The target is a type II toxin-antitoxin system RelE/ParE family toxin from Bacillales.

Target sequence: MKKENKKPFTVLFTEEFELSLDKIQHFFSDQGEETLNWWYAKEDEIIDYIDDKLSSNPFIGQSVESGSFKGLRRLIYGKSRHKMLNYVIYYAVHENDGYVDVINILPSRTERKRIRK

Starting nanobody, numbered sequentially along the chain: EVQLVESGGGLVQPGGSLRLSCAASGFKPWYVYMGWFRQAPGQEREFVAAINLTLGPTDYSDSAEGRFTISRDNAKNTVYLQMNSLKPEDTGVYFCARSPTGMLGHGRGVWGQGTQVTVSS

The two are predicted to dock like this:
């Protein structure tokens, strides 16, 4: 079996991850149909990004050393320091079984302030 | 454009068998969960069977276990439901569903249009 062209990990999205997406979606649903449709497209982009990065190398994220997500790893979705739409994705690596569980997504500190308003 | 197309429904006598098919197209690779639900008139859709297309595990409702078998043909992008020992209470519209999460019956899942199964003498 050639491994050069095959992704080493299968990325699975959990119920908890979907519930965390629902919270972000709810924030945008209050701003009208056009904003919500934009979010649905953005949501797909975020999921594509997570799948692409973590299926190739799930260790690119940082280990979480404290707090509610201790023991998981985290990945940042977002553009450079000038972007307002940064999200932190928490996940677990099951290295022996060849898969990743994506557990949660939260807005960054700056984005959380905007969403909580 | 994502699409699920069910086929194989029909009228069958009690004790008979049917094989449902669900052909999928346009899905991203991370839509790894696929399965079947059914809905009788006046009732909510209920789970029947599911499969993880990449890892292989299957799951069945209590009413389906032992009588129904879900299977896949990844080359044809198709999932099957083999239904044996059919009973009148199996009558309903059978929906194929596909999802990025194990929450097949929820908002990010995609449903097919359904295929009617009628079990009657």
């Amino acid at each position: 079996m050639k491994k050069e062209n095959k992704k080493p990990f299968t990325v699975l999205f959990t119920e908890e991850f979907e519930l965390s997406l629902d919270k972000i979606q709810h924030f945008f649903s209050d701003q009208g149909e056009e904003t919500l449709n934009w979010w649905y497209a953005k949501e797909d982009e975020i999921i594509d990004y997570i799948d692409d990065k973590l299926s190739s190398n799930p260790f690119i994220g940082q280990s979480v050393e404290s707090g509610s997500f201790k023991g998981l790893r985290r990945l940042i979705y977002g553009k450079s320091r000038h972007k307002m739409l940064n999200y932190v994705i928490y996940y677990a690596v099951h290295e022996n079984d060849g898969y990743v569980d994506v557990i949660n997504i939260l807005p960054s500190r700056t984005e959380r302030k905007r969403i909580r308003k | 454009e994502v699409q699920l197309v069910e086929s194989g429904g029909g009228l069958v006598q009690p004790g008979g068998s049917l094989r449902l098919s669900c052909a999928a197209s346009g899905f991203k690779p991370w839509y790894v969960y696929m399965g079947w639900f059914r809905q009788a008139p006046g009732q909510e859709r209920e789970f029947v069977a599911a499969i993880n297309l990449t890892l292989g595990p299957t799951d069945y409702s209590d009413s389906a276990e032992g009588r129904f078998t879900i299977s896949r043909d990844n080359a044809k992008n198709t999932v099957y439901l083999q239904m044996n020992s059919l009973k009148p209470e199996d009558t309903g519209v059978y929906f194929c569903a596909r999802s990025p999460t194990g929450m097949l019956g929820h908002g990010r899942g995609v449903w097919g249009q359904g295929t009617q199964v009628t079990v009657s003498s």

Every structure here, and every verdict on whether a change helps binding, is computed rather than measured.

## Positions 103 and 109

What happens when the binder's CDR3 loop takes two substitutions, Met103 to Asn and Gly109 to Ala? The mutant ranks better than the starting design and becomes the parent sequence.

Met103 rests against the target's Glu15, while the shorter Asn only grazes Glu15 and Glu18. Neither Gly nor Ala at 109 makes a lasting contact. A polar amide may suit these acidic neighbours, or Ala may steady the loop, but the contacts offer no clear explanation.

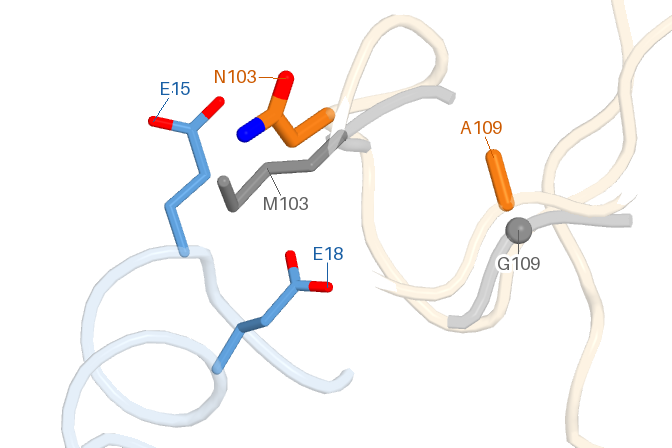
Met103 to Asn and Gly109 to Ala, with old side chains in gray, new ones in orange, and the target's Glu15 and Glu18 in blue. In every panel, a dashed line is a polar contact in that particular model; a bond that most other predictions lack is treated as absent in the text.

## Position 30

How does Trp30 to Lys, in CDR1, fare? It ranks far worse, and the parent sequence stays.

Trp30 lies against the target's Phe13, Ile47 and Asp51 and hydrogen bonds to Asp48. Lys still reaches Ile47 and Asp51 and forms salt bridges with Asp44 and Asp48, but it loses Phe13. Pairing charges apparently cannot make up for a broad ring covering this partly hydrophobic patch.

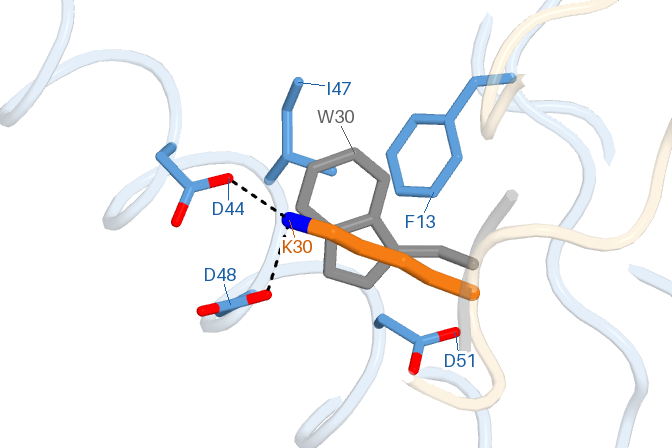
Trp30 to Lys, beside the target's Phe13, Asp44, Ile47, Asp48 and Asp51.

## Position 54

What does Thr54 to Tyr do in CDR2? This mutant ranks far worse and is set aside.

Both side chains sit against Thr10 on a target strand, and the binder's Val32 even gains contact with the target's Leu12. The bulky ring may be awkward to accommodate, though the contacts themselves do not account for the drop.

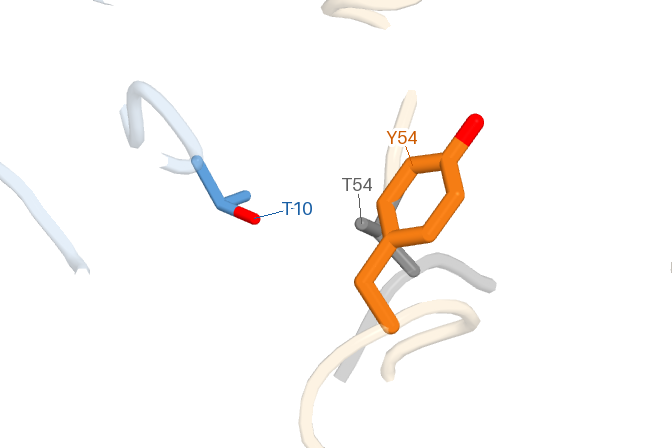
Thr54 to Tyr, next to the target's Thr10.

## Positions 32 and 107

What about Val32 to Asn in CDR1, together with Gly107 to Arg in CDR3? The pair ranks better, and both substitutions join the parent sequence.

Val32 only brushes the target's Leu12, whereas Asn settles against it and hydrogen bonds to the backbone of Val11. Gly107 hardly meets the target's Glu18, but Arg reaches out to hydrogen bond with Gln25, lie against Tyr40 and form a salt bridge with Glu43. Each substitution puts a nearly idle position to work, so either or both could be responsible.

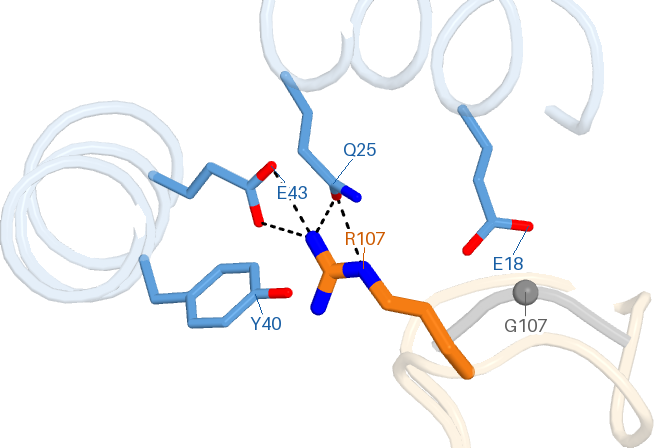
Gly107 to Arg, with the target's Glu18, Gln25, Tyr40 and Glu43.

## Position 30 again

Where does Trp30 to Ser land? It ranks far worse than the parent sequence, so Trp stays.

Ser touches only the target's Asp51, giving up Phe13, Ile47 and the hydrogen bond to Asp48. Elsewhere, the binder's Asn32 loses its bond to the target's Val11, and its Thr101 and Asn103 come away from Thr14 and Glu15 respectively. This suggests that the large ring helps seat the whole nanobody.

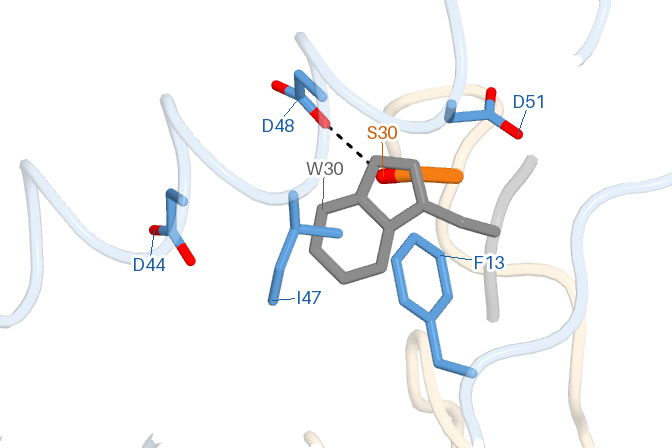
Trp30 to Ser, among the target's Phe13, Asp44, Ile47, Asp48 and Asp51.

## Positions 100 and 106

How does CDR3 take Pro100 to Gly with His106 to Val? The result ranks far worse, and neither substitution is kept.

Position 100 skims the target's Phe13 in both versions. His106 hydrogen bonds to the target's Glu18 and Asp22, which the nonpolar Val side chain cannot do, and it makes no persistent contact. The cost could come from those lost bonds, from a looser loop once Gly replaces rigid Pro, or from both.

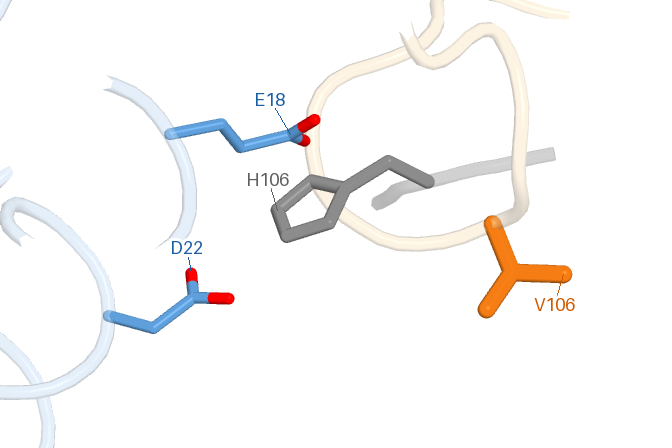
His106 to Val, near the target's Glu18 and Asp22.

## Positions 30 and 107

What comes of Trp30 to Phe alongside Arg107 to Tyr? Together they rank far worse, leaving the parent sequence in place.

Phe keeps the target's Phe13 and Ile47 but loses Asp48 and Asp51, and it lacks the ring NH that lets Trp donate a hydrogen bond. Tyr107 hydrogen bonds to the target's Asp22 and Gln25 but gives up Tyr40 and the Glu43 salt bridge. Despite some new contacts elsewhere, the binder's Asn32 loses its backbone bond and its Arg108 leaves the target's Leu21. Either substitution could be costly.

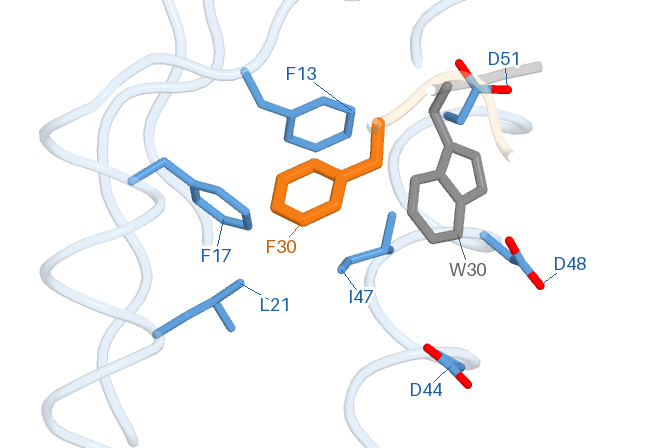
Trp30 to Phe, with target residues including Phe13, Ile47, Asp48 and Asp51.

## Positions 30 and 101

How do Trp30 to Leu and, in CDR3, Thr101 to Asn compare with the parent sequence? They rank far worse and are dropped.

In the parent, Thr101 nestles against the target's Phe13, Thr14 and Glu18, hydrogen bonding to the last, while Trp30 also meets Phe13. The mutant cannot be placed reliably on the target, so its contacts are unknown. Changing both residues around Phe13 plausibly unsettles the fit.

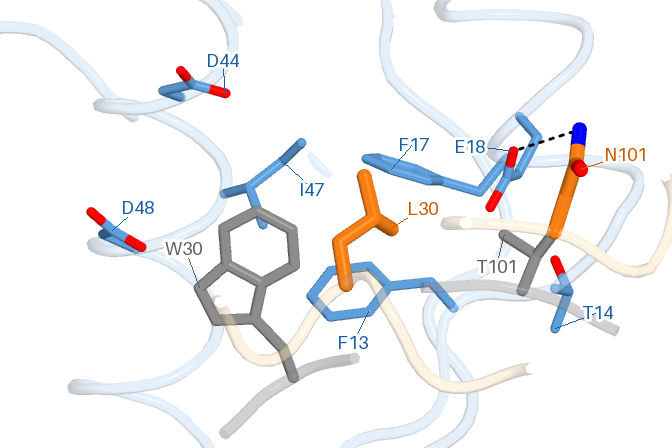
Trp30 to Leu and Thr101 to Asn, with target residues including Phe13, Thr14, Glu18, Ile47 and Asp48.

## Positions 30 and 106

And if Trp30 to Leu is paired with His106 to Leu? This combination ranks far worse, so the parent sequence carries on.

No dependable bound arrangement emerges. Leu is hydrophobic, but its side chain cannot reproduce the hydrogen bond from Trp30 to the target's Asp48, or those from His106 to the target's Glu18 and Asp22. That may contribute, although the two effects cannot be separated.

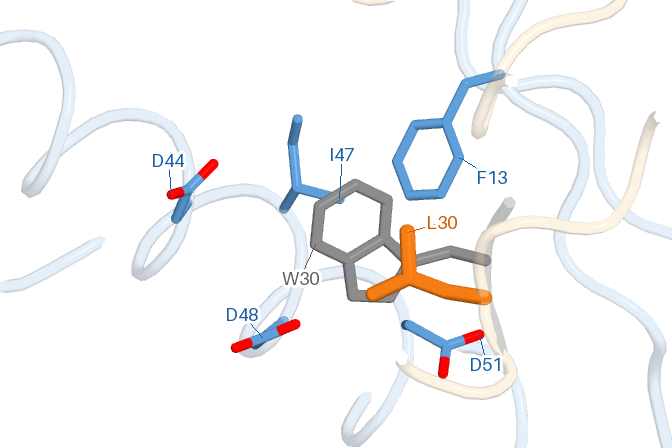
Trp30 to Leu, with the target's Phe13, Asp44, Ile47, Asp48 and Asp51.

## Positions 54 and 108

What is the effect of Thr54 to Asp with Arg108 to Tyr, in CDR3? The mutant ranks worse and is not carried forward.

Arg108 leans on the target's Leu21 and forms salt bridges with Glu18, Asp22 and Glu43. Tyr trades these for a hydrogen bond to Glu43 and contact with Ile47. Asp54 still touches the target's Thr10, and the binder's Lys28 gains contact with Asp48. Both substitutions make the binder more negative, which probably suits this acidic site poorly.

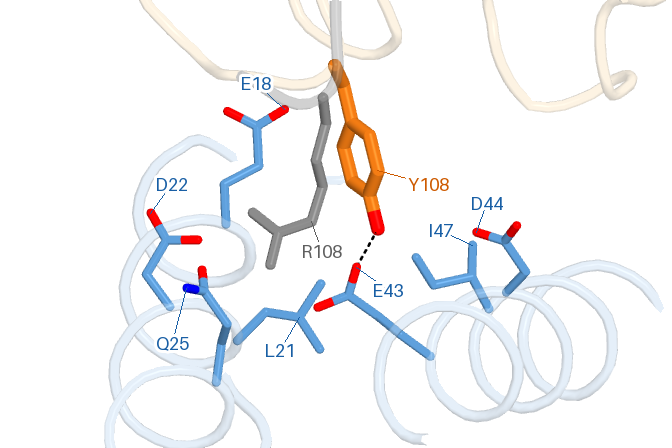
Arg108 to Tyr, with target residues including Glu18, Leu21, Asp22, Glu43 and Ile47.

## Positions 101 and 102

What follows from the neighbouring substitutions Thr101 to Asn and Gly102 to Arg? The design ranks far worse, and both are discarded.

The parent's Thr101 hydrogen bonds to the target's Glu18, and its Gly102 just reaches Glu15. Arg might seem a natural partner for that glutamate, but the mutant's position on the target is too uncertain to read contacts from. This stretch of loop may need compact residues, or the backbone freedom of Gly.

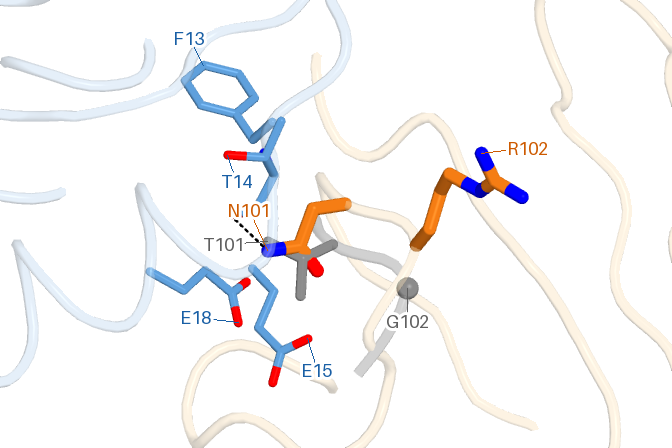
Thr101 to Asn and Gly102 to Arg, beside the target's Phe13, Thr14, Glu15 and Glu18.

## Positions 106 and 107

How does the binder do with His106 to Tyr and Arg107 to Phe? It ranks far worse, and the parent sequence is retained.

Tyr106 touches the target's Glu18 but makes neither of the hydrogen bonds that His did. Phe107 only grazes the target's Gln25 and Glu43, and the binder's Arg108 loses its salt bridge to Glu18. These rings seem a poor exchange for polar and charged partners along the acidic helices.

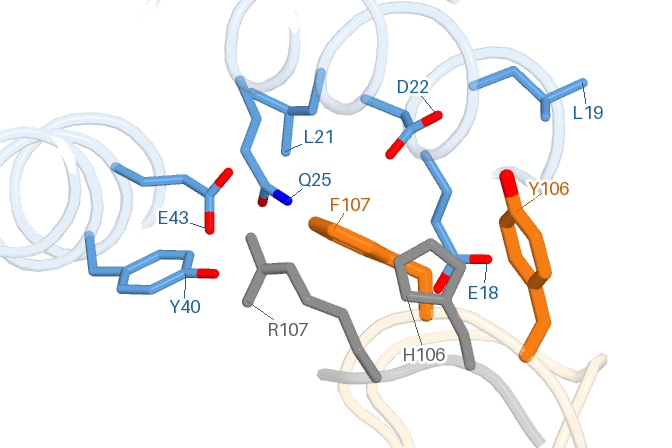
His106 to Tyr and Arg107 to Phe, with target residues including Glu18, Asp22, Gln25, Tyr40 and Glu43.

## Positions 101 and 108

Where do Thr101 to Ile and Arg108 to Gly leave the design? It ranks far worse, so neither goes forward.

The prediction yields no trustworthy complex, leaving only chemistry to go on. Ile is branched like Thr but lacks a hydroxyl to offer the target's Glu18, and Gly removes the charge that paired with Glu18, Asp22 and Glu43. Either loss could matter.

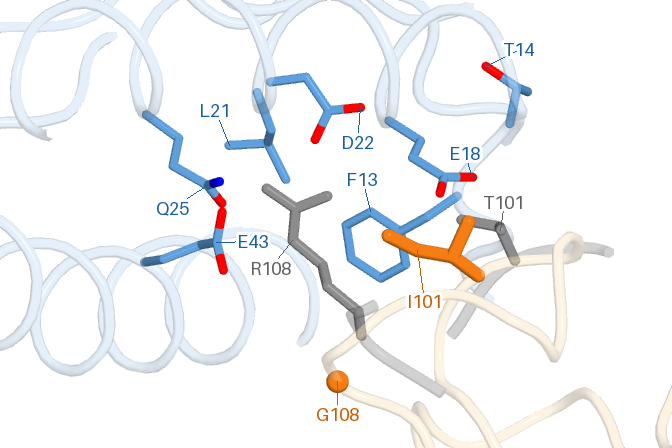
Thr101 to Ile and Arg108 to Gly, with target residues including Phe13, Glu18, Leu21, Asp22 and Glu43.

## Positions 54 and 101

What if Thr54 to Asn comes with Thr101 to Arg? Against the parent sequence, this ranks far worse and is left behind.

The parent's Thr54 meets the target's Thr10, and its Thr101 fits against Phe13, Thr14 and Glu18. Where the new side chains sit cannot be said with confidence. Arg complements the nearby acids in charge, but may simply be too long for the space.

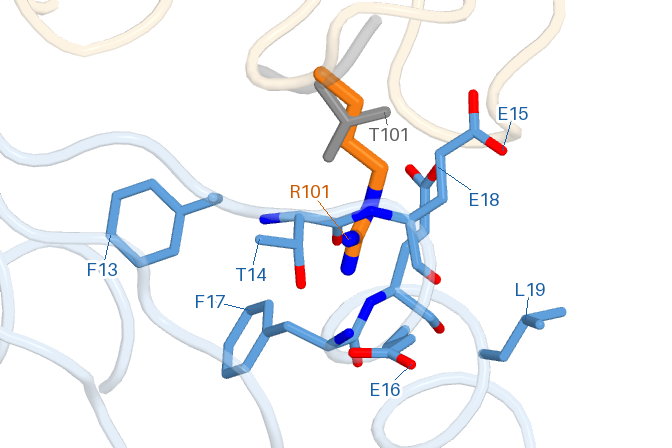
Thr101 to Arg, with the mutant laid onto the parent's pose near target residues including Phe13, Thr14, Glu15 and Glu18.

## Positions 54 and 101 again

How about Thr54 to Tyr with Thr101 to Gln? This pair also ranks far worse, and the parent sequence is unchanged.

Again there is no reliable placement to compare with the threonines' contacts at the target's Thr10 and around Glu18. Tyr54 was already very costly alone in an earlier parent, so this mutant says little about Gln101 itself.

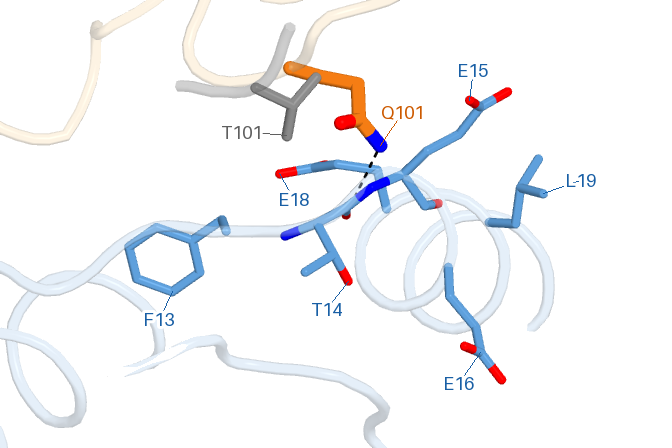
Thr101 to Gln, near target residues including Phe13, Thr14, Glu15 and Glu18.

## Position 106

What does His106 to Ser do by itself? The mutant ranks about the same, and the parent sequence keeps His.

Ser preserves the hydrogen bond to the target's Glu18 while losing the one to Asp22. The ring and the Asp22 bond therefore look dispensable. The Glu18 bond may matter more, which would fit the mutants carrying Val, Leu or Tyr here, though each of those had a second substitution.

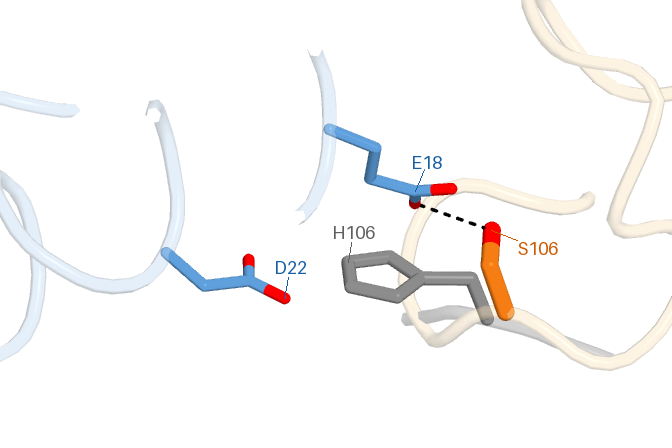
His106 to Ser, beside the target's Glu18 and Asp22.

## Position 54 again

How does Thr54 to Val turn out? It ranks better, and Val54 enters the parent sequence.

Val has nearly the shape of Thr, with a methyl in place of the hydroxyl. It keeps the contact with the target's Thr10 and adds Leu12. A compact hydrophobic side chain appears to fit this strand surface in a way that the much larger Tyr does not.

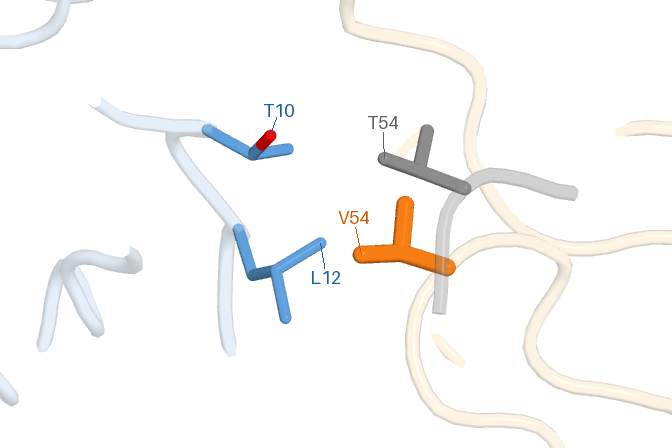
Thr54 to Val, with the target's Thr10 and Leu12.

## Positions 107 and 108

What results from Arg107 to Val plus Arg108 to Tyr? The mutant ranks far worse, so both arginines stay.

In the parent, both form salt bridges with the target's Glu43, and Arg108 also pairs with Glu18 and Asp22. The mutant has no convincing modelled position on the target. Removing so much positive charge opposite an acidic cluster is a likely cause.

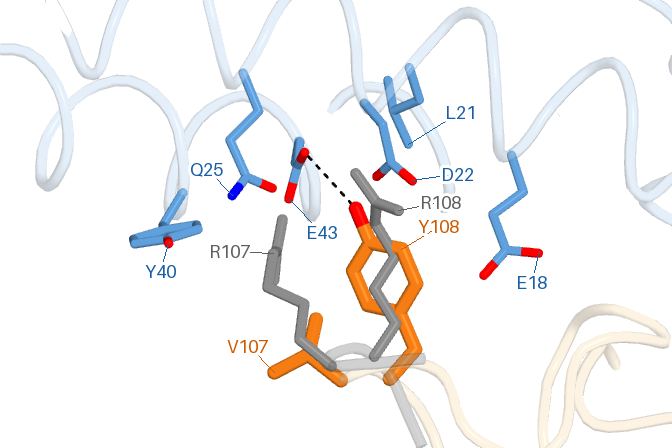
Arg107 to Val and Arg108 to Tyr, with the target's Glu18, Leu21, Asp22, Gln25, Tyr40 and Glu43.

## What this target wants

The best design carries Val32 to Asn, Thr54 to Val, Met103 to Asn, Gly107 to Arg and Gly109 to Ala. It ranks far better than the start, and its interface is predicted with confidence.

Final sequence: EVQLVESGGGLVQPGGSLRLSCAASGFKPWYNYMGWFRQAPGQEREFVAAINLVLGPTDYSDSAEGRFTISRDNAKNTVYLQMNSLKPEDTGVYFCARSPTGNLGHRRAVWGQGTQVTVSS

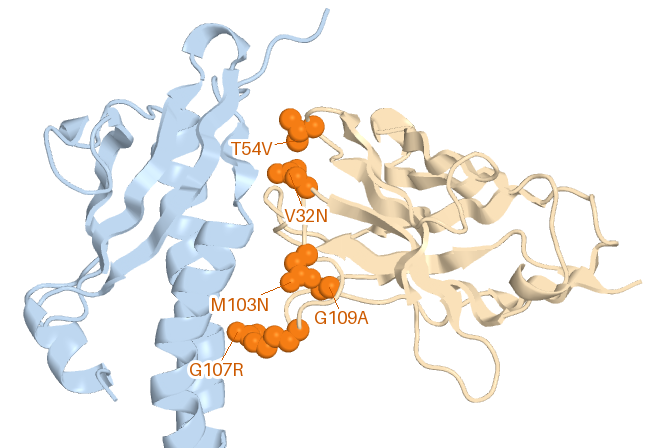
The whole final complex, with the target in pale blue, the binder in pale orange and side chains that differ from the start as orange spheres.

The predictions favor Trp at binder position 30, covering the target's Phe13 and Ile47 while hydrogen bonding to Asp48. Lys and Ser each rank far worse alone, as do double mutants containing Phe or Leu. Along the target strand from Thr10 to Leu12, they favor a small hydrophobic residue at 54, beside the binder's Leu55. Asn32 adds a hydrogen bond to that strand's backbone, though its benefit was seen only together with Arg107.

Facing the target's acidic helices, the favored CDR3 has Arg107 and Arg108 for salt bridges, a compact Thr101, and His or Ser at 106 to hydrogen bond with the target's Glu18. The evidence for 101, 107 and 108 comes entirely from paired substitutions, so their individual weights are uncertain.

For predicted binding, the things to avoid are replacing Trp30, placing a bulky ring at 54, disturbing the loop around Thr101, and trading the arginines at 107 and 108 for uncharged residues.